# Tuning a nanobody against an electron transfer flavoprotein domain

The target is a Pseudomonadota protein containing an electron transfer flavoprotein alpha/beta-subunit N-terminal domain.

Target sequence: MKKQILVIAKCNKVEALRVGVGLTLLNDAVQIDVLGGIEDSPEIREQLEVVDFAEIPYALLDESASAYSRLAADVLRADVVYVI

Starting nanobody: QVQLQESGGGLVQPGGSLRLSCAASGDVSSIFSVGWYRQSPGKQRELVATIVFTGRTEHVYSVKGRFTISRENAKNAWYLQMNSLKPEDTGVYYCHALSLSGRESWGQGTQVTVSS

Computed backbone of the complex, before any changes:
């Protein structure tokens, strides 16, 4: 049975994106939620290209009520949650 | 900050085509995604299509198969090719840019009118 994995990118967003890509190699579904903005760096842009090539869904979540609702819904759907 | 200028709007008959252009200047390297929005009289501004810097595109259902968003990196320009236009496509079309930090920029809009 395919697991639903949520990766919450909080502290180390480059590493969170790498982990998300790596987890898809195990035949599980991955969602990536990025919290608190993201620095615009060559490393981040390269990882987002990999994420989009791998067709991994992600959301850039701000501090709005709708963003918190989205995060809560994603957590409730997940079988496993990583916070990075 | 990013500045956006739309062009290419006009009057066209049903079934016709138009190509909208959006030219960006300023801090263009900060752009994460560009979108086209439209606003019909008496209605809220609605999303039409988006393109991410990676090249990934999304189109809303009502325009899928008829409209295509694209970009030309060498010119810092984005386009909306609109085919098989219908009267309900009438409105002001706005270019929108979003940065990774969440900052937004809007163009001033270009009028599209689809009428006999």
């Amino acid at each position: 049975m395919k697991k639903q994995i949520l990766v919450i990118a909080k502290c180390n967003k480059v590493e969170a994106l790498r982990v998300g890509v790596g987890l898809t190699l195990l035949n599980d579904a991955v969602q990536i939620d990025v919290l608190g903005g993201i620095e615009d760096s060559p490393e981040i842009r390269e990882q987002l290209e990999v994420v989009d090539f791998a067709e991994i869904p992600y959301a850039l979540l701000d501090e709005s009520a709708s963003a918190y609702s989205r995060l809560a819904a994603d957590v409730l759907r997940a079988d496993v949650v990583y916070v990075i | 900050q990013v500045q956006l200028q739309e062009s290419g709007g006009g009057l066209v008959q049903p079934g016709g085509s138009l190509r909208l252009s959006c030219a960006a200047s300023g801090d263009v390297s900060s752009i994460f995604s560009v979108g086209w929005y439209r606003q019909s009289p008496g209605k809220q501004r609605e999303l039409v299509a988006t393109i991410v810097f990676t090249g990934r595109t999304e189109h809303v259902y009502s325009v899928k198969g008829r409209f295509t968003i694209s970009r030309e990196n060498a010119k810092n320009a984005w386009y909306l090719q609109m085919n098989s236009l219908k009267p309900e496509d009438t409105g002001v079309y706005y270019c929108h840019a979003l940065s990774l930090s969440g900052r937004e920029s809007w163009g001033q809009g270009t009028q599209v009118t689809v009428s006999s």

The target's site combines a helix (Arg45, Leu48, Glu49, Asp52), a strand (Tyr58, Leu60) and loops (Gly36 to Asp40, and Asp62). Numbering is sequential along each chain. Each variant mutates the parent sequence, the best nanobody so far. All structures and binding effects are computed, not measured.

## 1. Ile31 to Val, Phe32 to Met

In CDR1, Ile31 makes a backbone hydrogen bond to target Arg45, and Phe32 rests against target Tyr58 and Leu60. The variant is a far poorer predicted binder, with no reliable pose. Losing the aromatic ring may matter, but neither mutation is isolated.

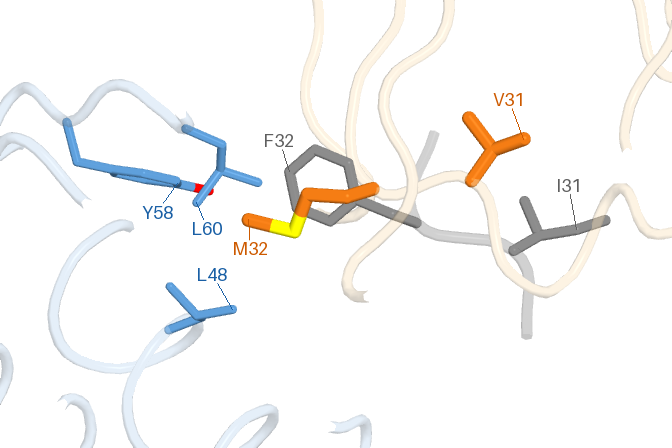
Phe32 to Met and Ile31 to Val (old side chains gray, new orange), with target Leu48, Tyr58 and Leu60 (blue). Each close-up shows one of several predicted models, with close polar atoms joined by dashes; the text counts only contacts that most of the models share.

## 2. Leu100 to Ser

Leu100 in CDR3 lies against target Ile38, Asp40 and Leu48. Serine gives a poorer predicted binder. The pose changes and serine holds no steady contact, suggesting that this position needs nonpolar bulk.

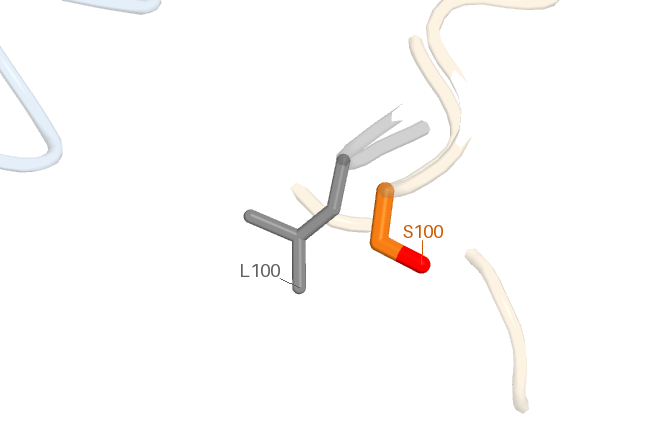
Leu100 to Ser, with the old binder overlaid on the new pose.

## 3. Phe53 to Val, Thr54 to Ser

These CDR2 residues face the target helix: Phe53 covers Arg45, Leu48 and Glu49, while Thr54 touches Glu49 and hydrogen-bonds to Asp52. The result is a much poorer predicted binder that cannot be placed confidently. Both side chains shrink, probably covering less of the helix.

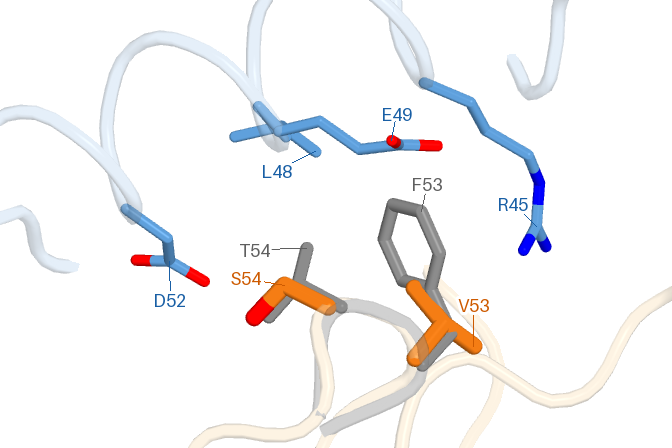
Thr54 to Ser and Phe53 to Val on the earlier pose, with target Arg45, Leu48, Glu49 and Asp52.

## 4. Ser30 to Ile, Thr54 to Ser

Ser30 in CDR1 grazes target Asp40 and Arg45, and Thr54 meets target Glu49 and Asp52. This pair yields a far poorer predicted binder, lacking a dependable pose. Serine keeps threonine's hydroxyl, so the missing methyl may matter, although Ile30 could also interfere.

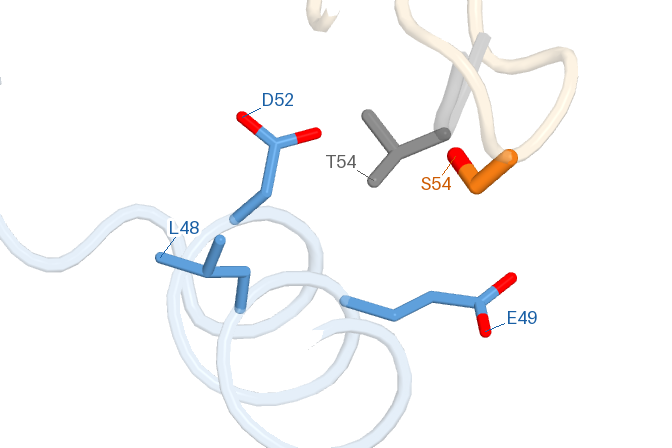
Thr54 to Ser, with target Leu48, Glu49 and Asp52.

## 5. Val52 to Ser

Val52 in CDR2 only brushes target Asp52 and Tyr58. With serine, the nanobody is a much poorer predicted binder and its placement is uncertain. Such light contacts do not explain this; valine may support the loop's shape.

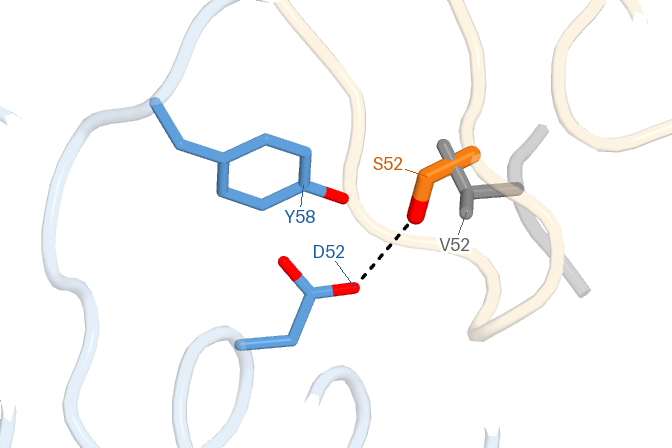
Val52 to Ser, with target Asp52 and Tyr58.

## 6. Leu98 to Arg, Leu100 to Phe

In CDR3, Leu98 has no stable target contact, while Leu100 touches target Ile38, Asp40 and Leu48. The variant is a better predicted binder and becomes the parent sequence.

Arg98 lies against target Leu60 and hydrogen-bonds to its backbone, and Phe100 covers target Ile38, Asp40 and Arg45. Binder Thr54 gains contact with target Leu48, while Ile31 loses its bond to target Arg45. Arginine's reach and phenylalanine's broad face may both help, but their contributions cannot be separated.

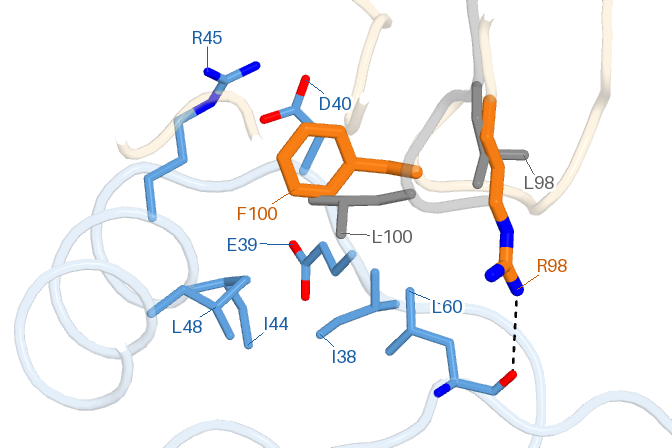
Leu100 to Phe and Leu98 to Arg, with target residues including Ile38, Asp40, Arg45 and Leu60.

## 7. Gly102 to Leu

Gly102 in CDR3 makes no lasting target contact. Leucine produces a better predicted binder and is carried forward. It nestles against target Gly36, Gly37, Leu60 and Asp62. The target's glycines leave their backbone accessible, so leucine probably buries surface there and on Leu60. Binder Arg56 loses a hydrogen bond to target Tyr58.

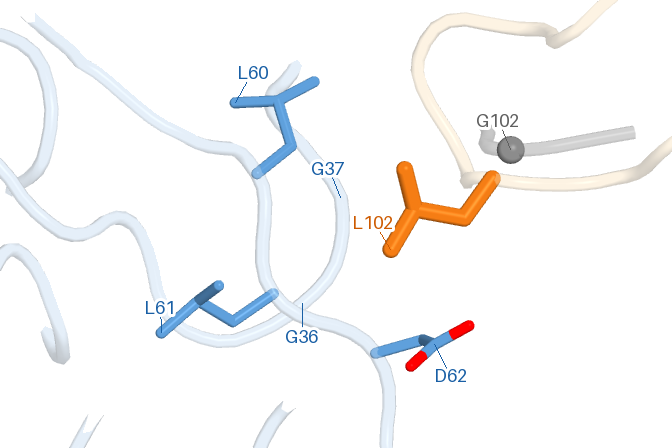
Gly102 to Leu, with target Gly36, Gly37 and Leu60 through Asp62.

## 8. Phe53 to Trp, Arg98 to Ile

Phe53 rests on target Arg45 and Leu48, and Arg98 bonds to the backbone of target Leu60. Replacing both makes a far poorer predicted binder. Trp53 adds contact with target Glu49, but isoleucine's side chain cannot hydrogen-bond, and binder Phe32 and Thr54 lose contact with target Leu48. The lost bond or crowding by tryptophan could be responsible.

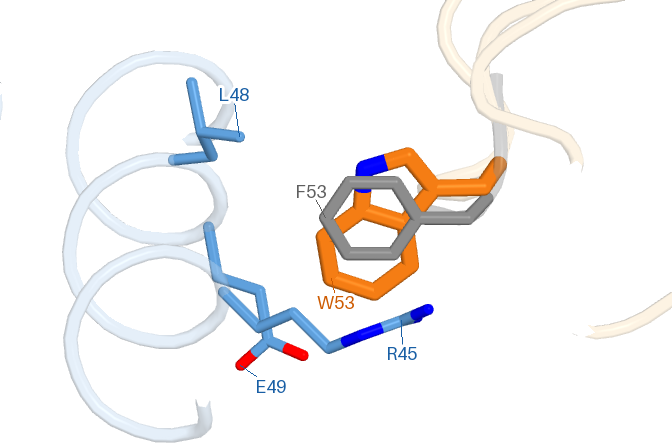
Phe53 to Trp, with target Arg45, Leu48 and Glu49.

## 9. Thr54 to Arg, Arg56 to Glu, Ser101 to Val

Target Asp52 has a hydrogen bond with Thr54 and a salt bridge with Arg56, both in CDR2; Ser101 in CDR3 skims target Gly37. This is a much poorer predicted binder, without a credible pose. Glutamate may repel Asp52, and arginine may not fit threonine's space.

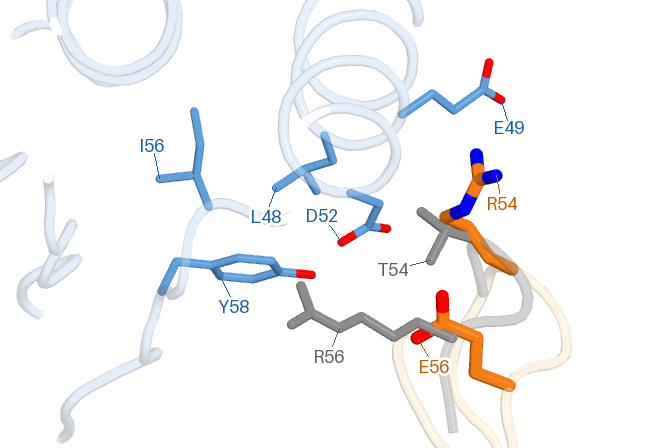
Thr54 to Arg and Arg56 to Glu, with target residues including Glu49 and Asp52.

## 10. Phe100 to Val, Leu102 to Trp

Phe100 covers target Ile38, Asp40 and Arg45, pairing its backbone with that of Ile38. Leu102 meets the target's glycine pair, Leu60 and Asp62. A far poorer predicted binder results, with no settled pose. Valine may be too small, tryptophan too large, or both.

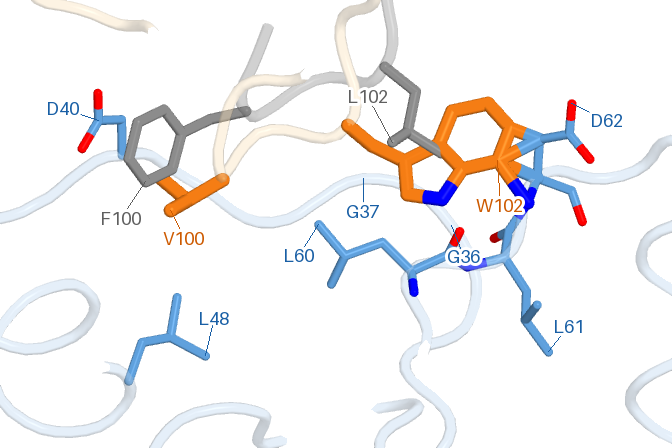
Leu102 to Trp and Phe100 to Val, with target residues including Gly37, Asp40 and Leu60.

## 11. Arg56 to Val, Leu102 to Trp

Arg56 pairs with target Asp52, and Leu102 sits by the target's glycines. The variant is a much poorer predicted binder and has no reliable placement. The recurrence casts suspicion on Trp102, but removing the positive charge could also hurt.

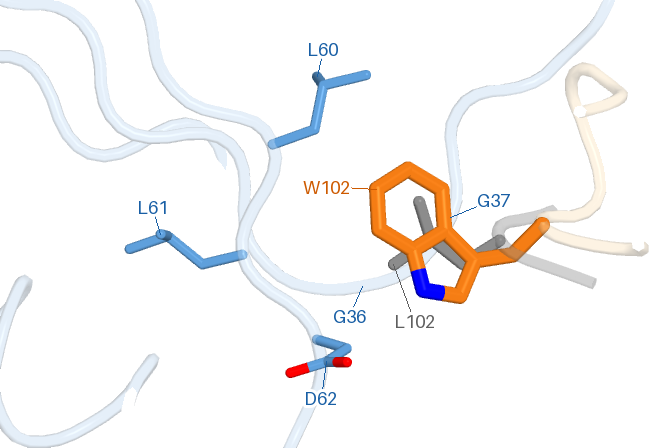
Leu102 to Trp, with target Gly36, Gly37 and Leu60 through Asp62.

## 12. Val34 to Met

Val34 in CDR1 has no consistent target contact. The variant is a comparable predicted binder, and the parent sequence stays. Methionine makes no steady contact either, which probably explains the indifference.

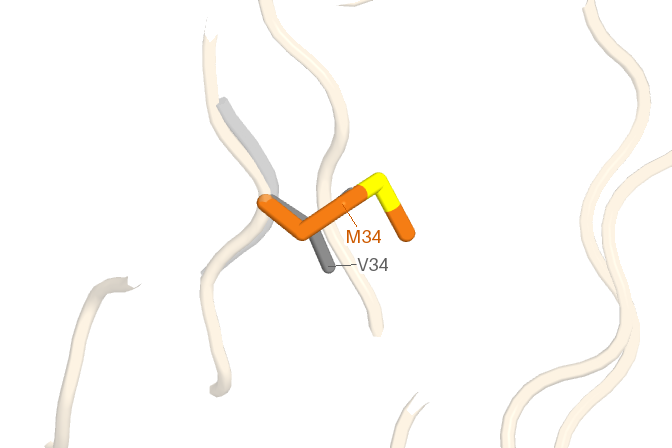
Val34 to Met, with no target residue close enough to draw.

## 13. Ser29 to Asp, Ser33 to Thr, Arg56 to Lys

In CDR1, Ser29 makes a backbone hydrogen bond to target Arg45, and Ser33 has no regular target partner. Arg56 forms the salt bridge with target Asp52. Together the mutations give a better predicted binder, and all enter the parent sequence.

Asp29 keeps the backbone bond, Thr33 stays unengaged, and Lys56 touches Asp52 without the salt bridge. Binder Phe32 gains contact with target Ile38. That packing, or aspartate's charge near Arg45, may help, but no single mutation can be credited.

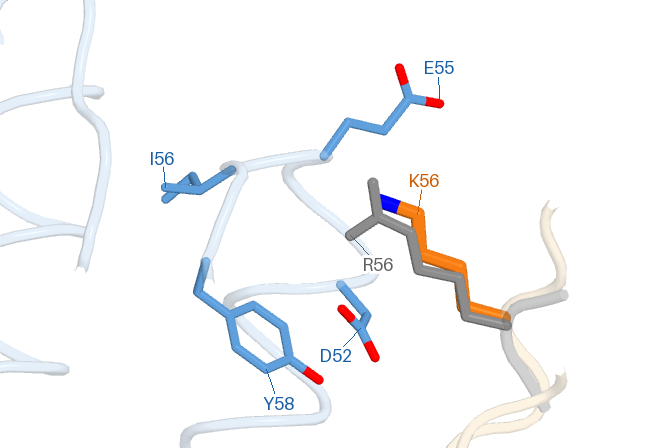
Arg56 to Lys, with target Asp52, Glu55, Ile56 and Tyr58.

## 14. Leu102 to Phe

Leu102 contacts target Gly36, Gly37, Leu60 and Asp62. Phenylalanine makes a far poorer predicted binder. It touches the same residues, but binder Arg98 loses its bond to target Leu60, and Phe32 loses target Ile38. The larger ring seems to displace neighbouring interactions.

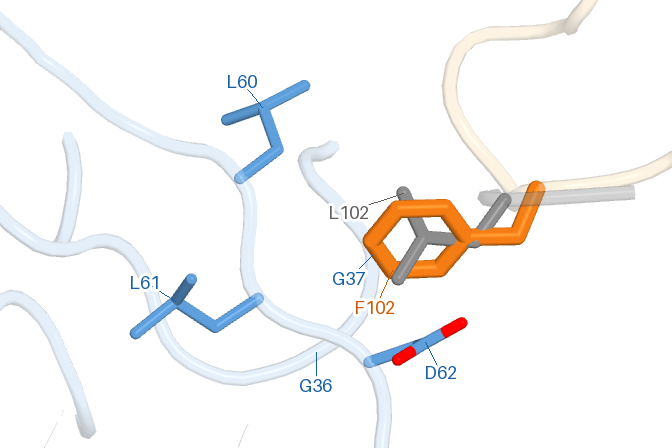
Leu102 to Phe, with target Gly36, Gly37 and Leu60 through Asp62.

## 15. Phe53 to His, Ser101 to Phe, Leu102 to Ala

Phe53 lies on target Arg45 and Leu48, Ser101 grazes target Gly37, and Leu102 spans the target's glycines and Leu60. The outcome is a much poorer predicted binder of uncertain pose. Histidine and alanine probably sacrifice nonpolar packing, while Phe101 may crowd the loop.

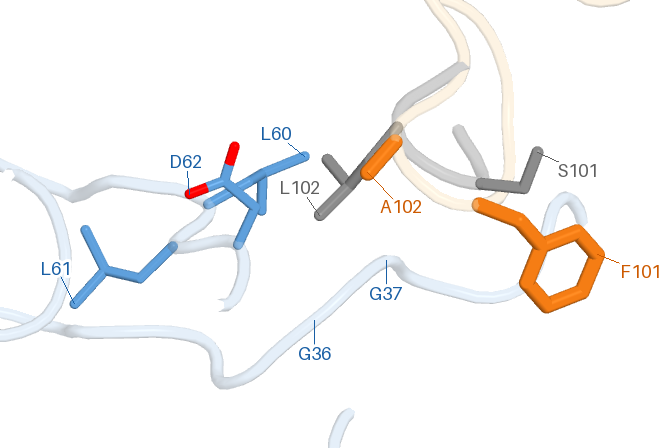
Ser101 to Phe and Leu102 to Ala on the earlier pose, with target residues including Gly37 and Leu60.

## 16. Phe32 to Thr, Thr54 to Asn, Arg98 to Lys

Phe32 touches target Ile38, Leu48, Tyr58 and Leu60, and Thr54 bonds to target Asp52. Arg98 bonds to target Leu60 and now forms a salt bridge with target Asp62. This variant is a far poorer predicted binder, with no trustworthy pose. Losing the ring is a plausible cause, though both polar replacements also alter hydrogen-bond geometry.

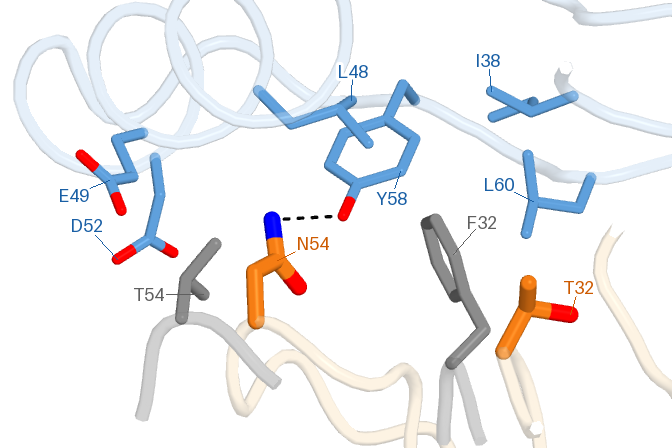
Thr54 to Asn and Phe32 to Thr, with target residues including Leu48, Asp52 and Tyr58.

## 17. Phe32 to Asp, Phe100 to Trp

Phe32 occupies the hydrophobic patch around target Leu48, and Phe100 covers target Ile38, Asp40 and Arg45. The nanobody becomes a much poorer predicted binder and cannot be reliably positioned. Burying aspartate's charge is probably costly, and tryptophan's effect is unresolved.

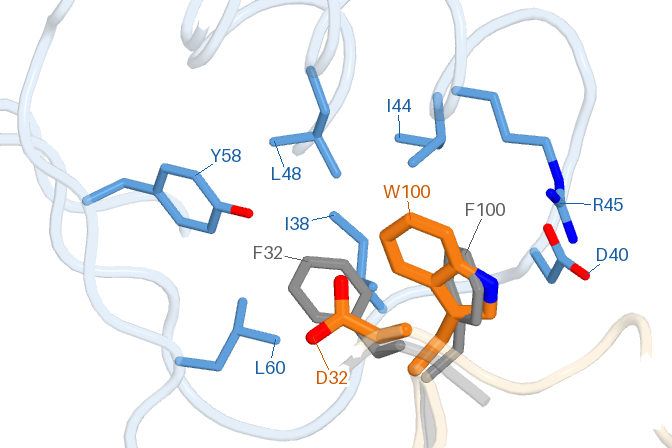
Phe100 to Trp and Phe32 to Asp, with target residues including Ile38, Arg45 and Leu48.

## 18. Phe32 to Leu, Leu102 to Phe

Phe32 spans target Ile38, Leu48, Tyr58 and Leu60, sharing the last with binder Leu102. These mutations make a far poorer predicted binder. Leu32 reaches only Leu60. Phe102 adds target Leu61 and Phe100 adds target Ile44, but Arg98 again loses its bond to the target backbone. The added contacts apparently fail to compensate.

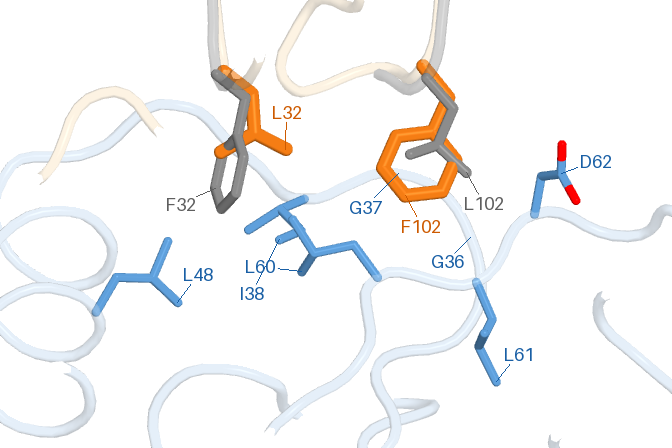
Leu102 to Phe and Phe32 to Leu, with target residues including Ile38, Leu60 and Leu61.

## What this target wants

The best design is variant 13, a far better predicted binder than the starting nanobody. It carries Asp29, Thr33, Lys56, Arg98, Phe100 and Leu102.

Final sequence: QVQLQESGGGLVQPGGSLRLSCAASGDVDSIFTVGWYRQSPGKQRELVATIVFTGKTEHVYSVKGRFTISRENAKNAWYLQMNSLKPEDTGVYYCHARSFSLRESWGQGTQVTVSS

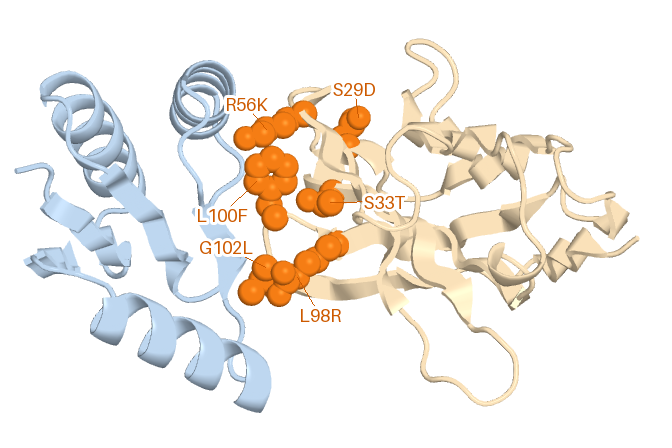
The final complex, with the target pale blue, the binder pale orange and mutated side chains as orange spheres.

The predictions favor phenylalanines at binder positions 32, 53 and 100, covering the target's hydrophobic patch, helix and Ile38 loop. They also favor a medium-sized leucine at 102, against the target's glycines, and keeping binder Val52. Around this core, binder Thr54 hydrogen-bonds to target Asp52 with a positive residue at 56 alongside, Arg98 engages target Leu60 and Asp62, and Asp29 makes a backbone bond to target Arg45.

The predictions disfavor serine at binder position 52 or 100 and phenylalanine at 102. Less certainly, because the mutations come in groups, they argue against shrinking Phe32 or Phe53, replacing Thr54 or Arg98, and placing acidic side chains at 32 or 56.